# Fitting a minibinder to a DUF6647 protein

A tryptophan stands out at this binding site, with a loop, a strand and a helix of the binder gathered around it. It belongs to the target, a DUF6647 domain-containing protein from Roseobacteraceae. All structures and binding outcomes here are computed, not measured.

Target sequence: MEGLIDLLLSFVEDHSAYNVAGMDHPVVVEVSRQDLTKQFFRGRAHMMPADGVEERLNALYVAGRDGPDVIFIVPAEEVSGASYFDNPHDNPLWREILLHELVHHAQNQQGGETWSCVSRGEAEAYEIGGVYLETLGLPDPMSNRNIWKDLYESC

Starting minibinder, 91 residues: NLNFPNGLLFLKAKDGREALKVRAEGDNLYIHIEPTDETAKIVRSKLRMLLKLFGDFSSKEIERIIDFAFENPGDVVIVSKEGKVKRRKVR

Folding the sequences together gives this model.
Amino acid sequence: MEGLIDLLLSFVEDHSAYNVAGMDHPVVVEVSRQDLTKQFFRGRAHMMPADGVEERLNALYVAGRDGPDVIFIVPAEEVSGASYFDNPHDNPLWREILLHELVHHAQNQQGGETWSCVSRGEAEAYEIGGVYLETLGLPDPMSNRNIWKDLYESC
Amino acid sequence: NLNFPNGLLFLKAKDGREALKVRAEGDNLYIHIEPTDETAKIVRSKLRMLLKLFGDFSSKEIERIIDFAFENPGDVVIVSKEGKVKRRKVR
Repeated sequence: MEGLIDLLLSFVEDHSAYNVAGMDHPVVVEVSRQDLTKQFFRGRAHMMPADGVEERLNALYVAGRDGPDVIFIVPAEEVSGASYFDNPHDNPLWREILLHELVHHAQNQQGGETWSCVSRGEAEAYEIGGVYLETLGLPDPMSNRNIWKDLYESC
Repeated sequence: NLNFPNGLLFLKAKDGREALKVRAEGDNLYIHIEPTDETAKIVRSKLRMLLKLFGDFSSKEIERIIDFAFENPGDVVIVSKEGKVKRRKVR
């Protein structure tokens, strides 16, 4: 896991202005979509899906307050393409999910809070994730990535 | 046409308040806003873009839906693809 985080943070550095040298690693925890949904909608119960599960939710970044930063992510074996790999953590679609949250980790460590439009951090994370898939020559499972990137970026 | 990544779109103000939350499920759009004077223009702009993507609404229908959301801050505004609008109180 630590070696994978180093690899993906190097990709973030290569495709952003962030410097990842000496950056602390978040703890990565694989959890069910039900647990992701419960955690994501804590304090947002009014927006909760009717069946308590958001199938489109794959990961969460939680900045630490009195402890480490944490990435909660779906199990790698549950992501499309996992069966093509002896180790599901080698699946680039799962790795792109992790990369998205590692962009948020870099933003949290190096000052994403200066944006006048709070959601520009999501636009950056979607762009870097798209470049990752393109660099590997893979089809993008997110059919509307550029629409969401533009939506988050425009202020 | 609108496929929400991660199921929920939101905008946070600098103080951590979530000025806008939007989720699409089936034929419904769920909207929750807590605008401030500083975020009101951004919230209107994002809702306009999202409503254009969500349904075949006229500009007049879009502005009516946005106005209804601003008249009901802190509640969940539910919009159908046919343009039916209702409010669910949050307490």

That tryptophan, Trp148, shares a target helix with Ile147, Leu151 and Tyr152. The binder also covers the target's stretch from Phe40 to Met47, its Arg56 loop and a patch around Val118. Each design makes substitutions in the binder and is compared with the parent sequence, meaning the best design so far.

## The tryptophan's helix and the Met47 patch

What does L53M do to binding? Essentially nothing, by prediction, so the parent sequence stays. Leu53, in the binder's first helix, only grazes target Ile147, whereas the longer methionine rests against it. An added hydrophobic contact need not bring an advantage.

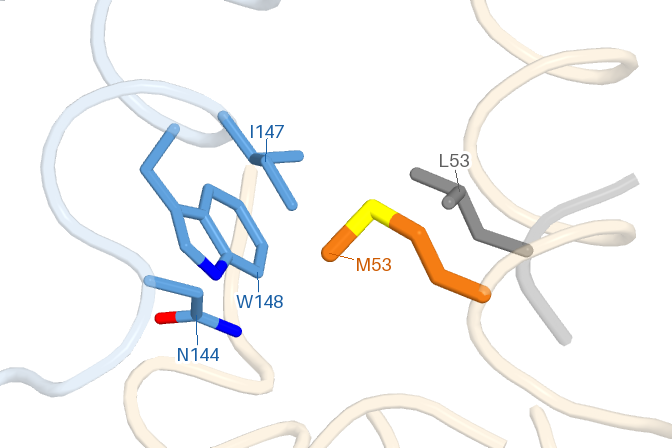
L53M near target Asn144, Ile147 and Trp148, with the old side chain gray, the new one orange and target residues blue. Each close-up shows one of several predicted models, with close polar atoms joined by dashes; the text counts only contacts that most of the models share.

Would A13G/K21S/E82D be preferred over the parent sequence? No, neither is predicted to bind better. Lys21, on the binder's second strand, lies against target Arg44, His46 and Met47, while the short serine reaches only Met47. In the binder's loops, Gly13 brushes target Trp115 and position 82 makes no lasting contact. The binder shifts and its Leu8 finds new partners, which may offset the losses.

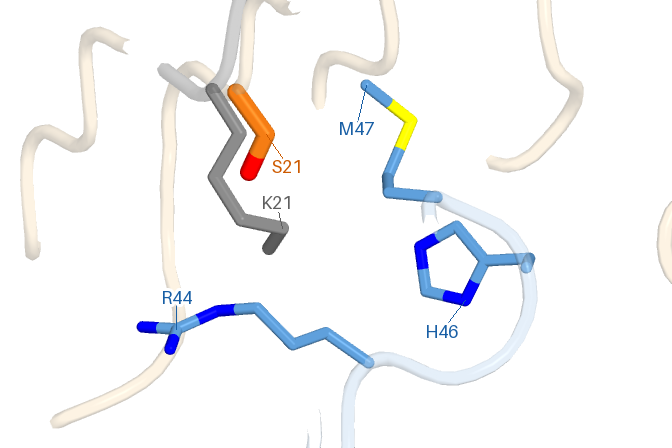
K21S beside target Arg44, His46 and Met47.

Can you say whether the binder attaches better after A13G/K21S/H32Y? It is predicted to attach about as before. Binder Ser21 again keeps only target Met47, and Gly13 has no stable partner. On the third strand, tyrosine retains the histidine's contact with target His46 and adds Met47. The pose shifts here too, apparently trading one set of contacts for a comparable one.

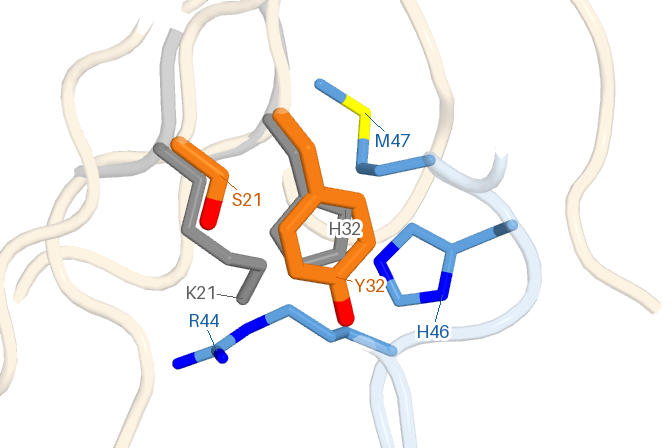
K21S and H32Y beside target Arg44, His46 and Met47.

## The binder's opening loop and the surrounding contacts

Is binding worse or better with N6W/K21R? Worse, in the prediction. Binder Asn6 shares a backbone hydrogen bond with target Arg56 and touches Leu57; tryptophan gives up both and simply leans on Arg56. Binder Arg21 loses target His46 and brings its positive charge close to that of Arg44. Either the lost bond or the repulsion could be responsible.

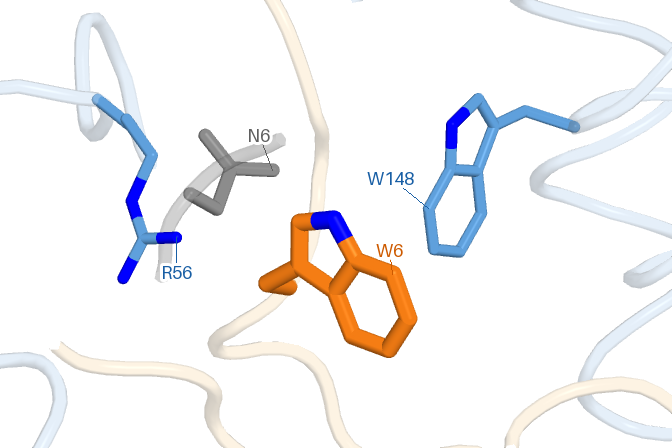
N6W near target Arg56 and Trp148, with the old binder overlaid on the new pose.

Would you expect P5M/R23S to keep, gain or lose binding? A large loss is predicted. In the parent sequence, loop residue Pro5 nestles among target Tyr126, Met142 and Trp148. Binder Arg23, on the second strand, lies against target Phe41 and Pro49 and hydrogen-bonds to the Met47 backbone. The design has no reliably modelled placement, so new contacts cannot explain the loss.

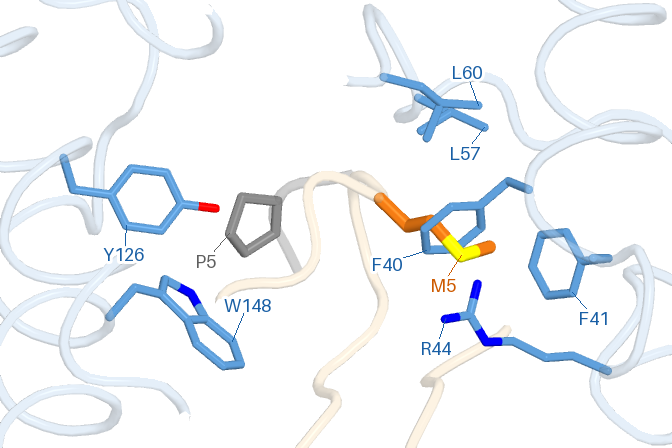
P5M overlaid on the earlier pose, with target residues including Phe40, Leu57, Tyr126 and Trp148.

What about P5I alone? It has no clear effect on predicted binding. Isoleucine leaves the proline's hydrophobic partners and only skims target Arg56, while binder Gly7 gains a backbone hydrogen bond to that arginine. Proline therefore seems dispensable here, which suggests that the previous loss comes from R23S, from methionine in particular, or from the pair.

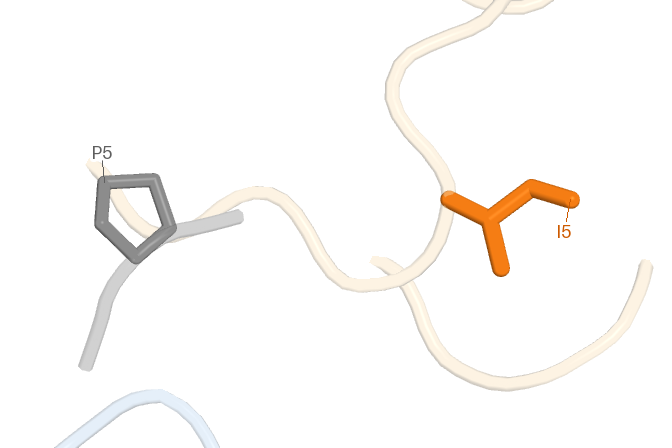
P5I with the old binder overlaid on the new pose and no target residue near enough to draw.

Would A24W/K46Y engage the target better than the parent sequence? No, the parent is predicted to bind far better. Binder Ala24, on the second strand, hydrogen-bonds through its backbone to target Arg56. Binder Lys46 reaches from the first helix to hydrogen-bond with target Leu151 and Ser154. No dependable pose emerges for the design. The bulky rings may fit poorly or disrupt those bonds, but that is conjecture.

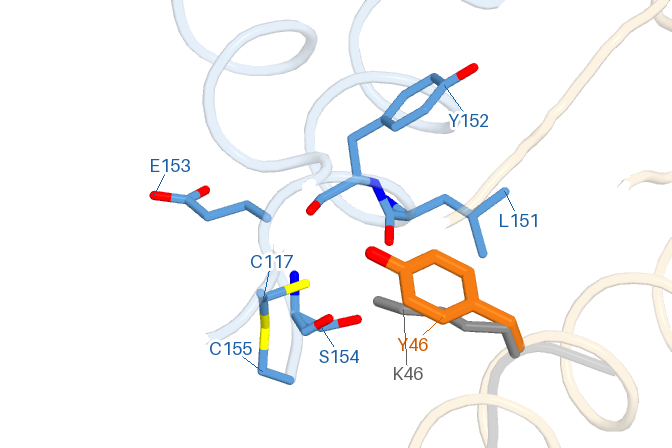
K46Y overlaid on the earlier pose, near target Cys117 and the stretch from Leu151 to Cys155.

## The first strand and the target's Arg44

Does the binder attach better after F10L/K12R? No, it is predicted to attach less well. On its first strand, Leu10 keeps the phenylalanine's contact with target Phe40, but its backbone hydrogen bond moves from target Ser119 to Tyr152. Binder Lys12 rests on target Val118, whereas arginine only grazes Val118 and Tyr61. The binder shifts and its opening loop loses contacts with target Asn144 and Trp148, so the cost may be spread across the interface.

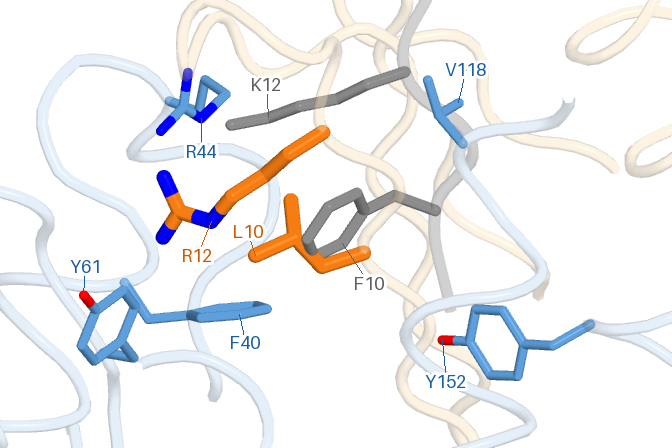
F10L and K12R with target Phe40, Arg44, Tyr61, Val118 and Tyr152.

Is binding better or worse with G7N/E18I/Y30F? It is predicted to be far worse. In the parent sequence, loop residue Glu18 forms a salt bridge with target Arg44, which isoleucine cannot make. Binder Gly7 and third-strand Tyr30 touch the target only lightly, although glycine may allow a loop shape that other residues disfavor. Without a trustworthy pose, the cause stays open.

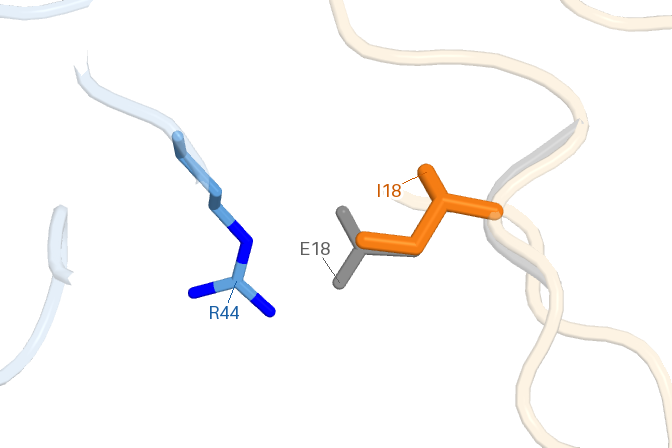
E18I overlaid on the earlier pose, beside target Arg44.

Is L9F/L11M likely to keep, gain or lose binding? It is predicted to gain, and it becomes the parent sequence. On the binder's first strand, Phe9 meets the same target residues as leucine did: Trp148, Leu151 and Tyr152. An aromatic ring may fill this largely aromatic surface better. Binder Met11 settles against target Val118, where Leu11 only brushed Ser119, and binder Lys12 loses its packing on that valine. Either substitution could supply the gain.

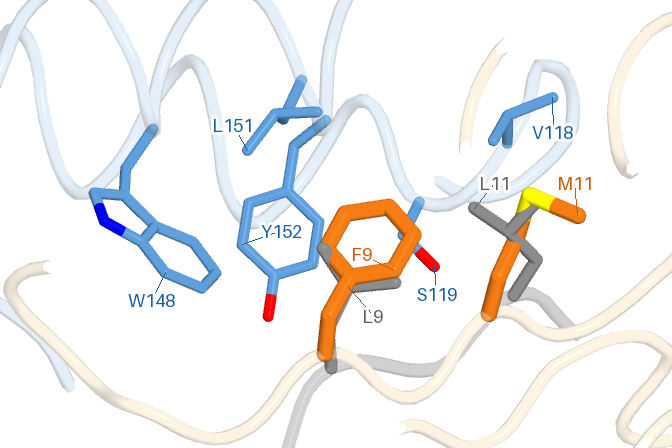
L9F and L11M with target Val118, Ser119, Trp148, Leu151 and Tyr152.

## Around the target's Arg56 and Val118

How does A24P affect binding? It improves predicted binding and is carried into the parent sequence. Proline keeps the alanine's backbone hydrogen bond to target Arg56 and adds packing against that residue, though binder Gly7 loses its own bond to it. This lone substitution earns the credit, plausibly because its ring adds contact surface while restraining the backbone.

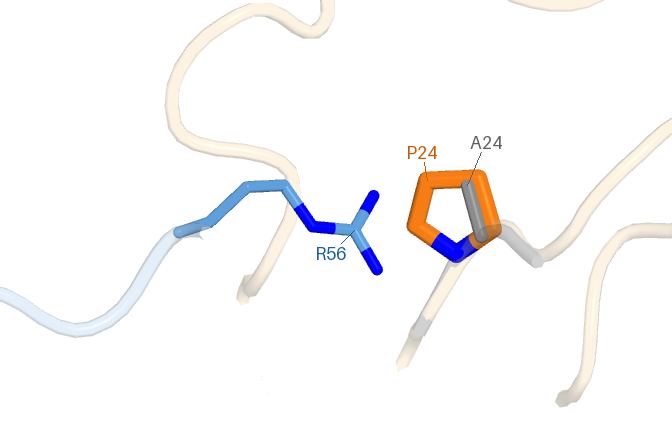
A24P beside target Arg56.

Would N3F/N6D/A13T be preferred over the parent sequence? Yes, it is predicted to bind better, and all three loop substitutions are kept. Binder Phe3 adds hydrophobic contact with target Met142 and has a backbone hydrogen bond to Trp148. Binder Asn6 touches the target only lightly by this stage; aspartate restores the backbone pairing with target Arg56 and the contact with Leu57, despite the like charge of nearby Glu122.

Binder Thr13 grazes target Ser116, Cys117 and Val118. On either side of it, Lys12 gains a backbone pairing with target Val118, and Lys14 a hydrogen bond to the backbone of target Glu113. The benefit cannot be assigned to any one substitution.

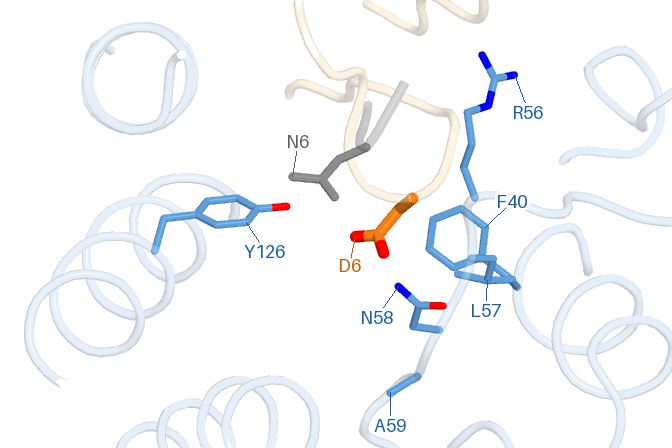
N6D with the old binder overlaid on the new pose, near target residues including Arg56, Leu57 and Tyr126.

Can you tell whether L2M/K12L makes the binder attach better? It is predicted to attach far less well. Binder position 2 swaps a glancing contact with target Asn144 for one with Glu122, and Leu12 lacks the lysine's backbone pairing with target Val118. The pose shifts, taking binder Phe3 and Phe4 off target Met142 and Trp148. Leucine has the same backbone groups as lysine, so the lost pairing probably reflects altered positioning.

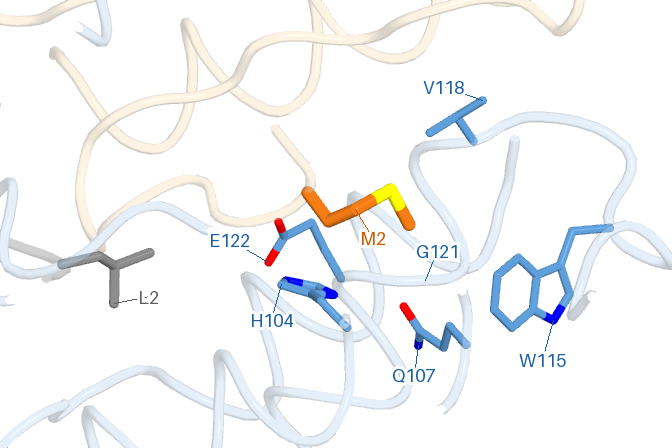
L2M with the old binder overlaid on the new pose, near target residues including Trp115, Val118 and Glu122.

Is binding worse or better with F4K/L8F/E18I? Much worse, by prediction. In the binder's opening loop, Lys4 abandons the phenylalanine's contact with target Trp148 and merely skims Ser143. Binder Phe8 keeps target Phe40 and gains Glu54, but loses Arg44 and the backbone bond to Tyr152. Binder Ile18 trades the salt bridge for contacts with target Phe40, Phe41 and Met47. In the shifted pose, this new packing apparently cannot replace what is lost.

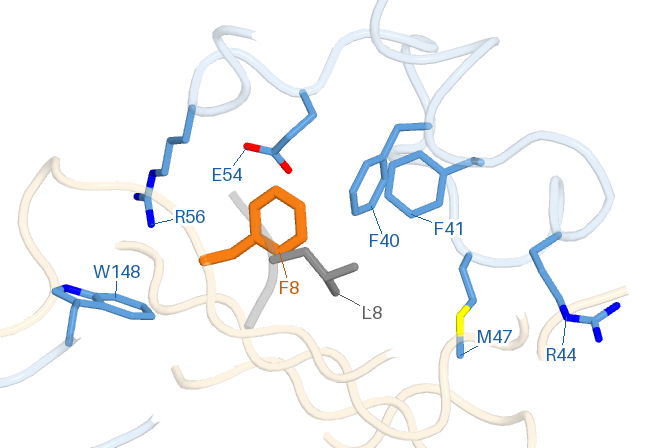
L8F among target residues including Phe40, Arg44, Glu54 and Trp148.

Should D6N/K12F/M49K be expected to keep, gain or lose binding? It is expected to lose heavily, and the parent sequence stays. Binder Asn6 hydrogen-bonds to target Tyr126 in place of pairing with Arg56. Binder Phe12 loses the pairing with target Val118 and only brushes Arg44 and Ser119. On the first helix, Lys49 retains the methionine's contact with target Leu151 and adds a hydrogen bond to Ser154. The lost backbone pairings may outweigh these new bonds.

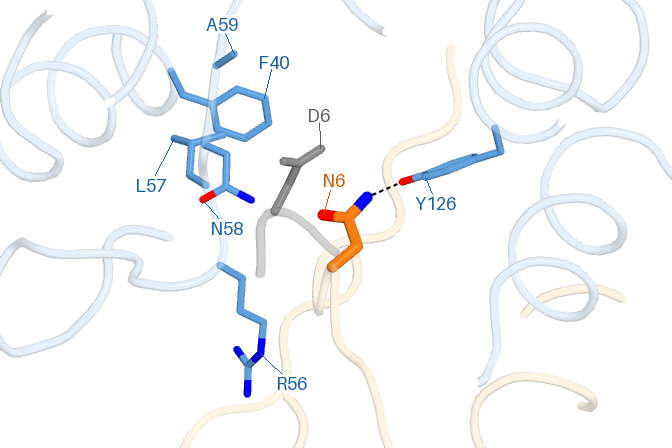
D6N near target residues including Arg56, Leu57 and Tyr126.

## The whole interface

The best design carries N3F/N6D/L9F/L11M/A13T/A24P. It is predicted to bind far better than the starting design, with a confidently modelled interface.

Final sequence: NLFFPDGLFFMKTKDGREALKVRPEGDNLYIHIEPTDETAKIVRSKLRMLLKLFGDFSSKEIERIIDFAFENPGDVVIVSKEGKVKRRKVR

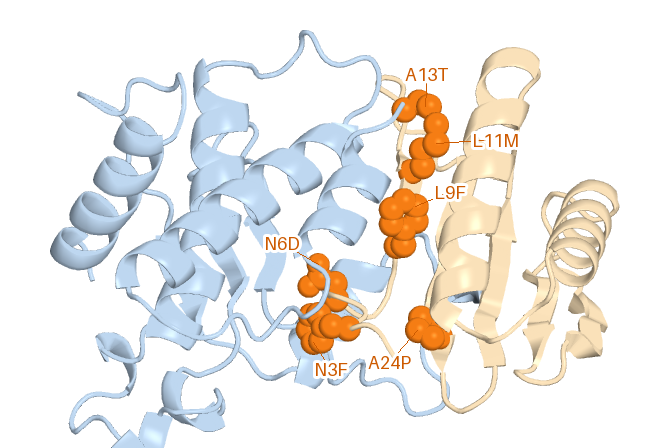
The final complex, with the target pale blue, the binder pale orange and side chains that differ from the start as orange spheres.

The predictions favor hydrophobic cover around target Trp148, Met142, Leu151 and Tyr152, supplied by binder Phe3, Phe4, Phe9 and Leu50. They also favor backbone hydrogen bonds to target Arg56, from binder Asp6 and Pro24, and to target Val118, from binder Lys12 flanked by Met11 and Thr13. Of the retained substitutions, only A24P shows its benefit in isolation.

Elsewhere, the favored design keeps binder Leu8 against target Phe40 and uses charged side chains for polar contacts: Glu18 with target Arg44, Arg23 with target Glu54, and Lys46 with target Ser154. Binder positions 5, 21, 32 and 53 tolerate some substitutions without a predicted gain.

The predictions discourage replacing binder Lys12 or Glu18, since every design that does so fares worse, although always alongside other substitutions. With the same caveat, they argue against lysine at binder position 4, serine at 23 and bulky aromatics at 6, 8, 24 or 46. Overall, they favor added packing that leaves the target's tryptophan covered and the backbone pairings intact.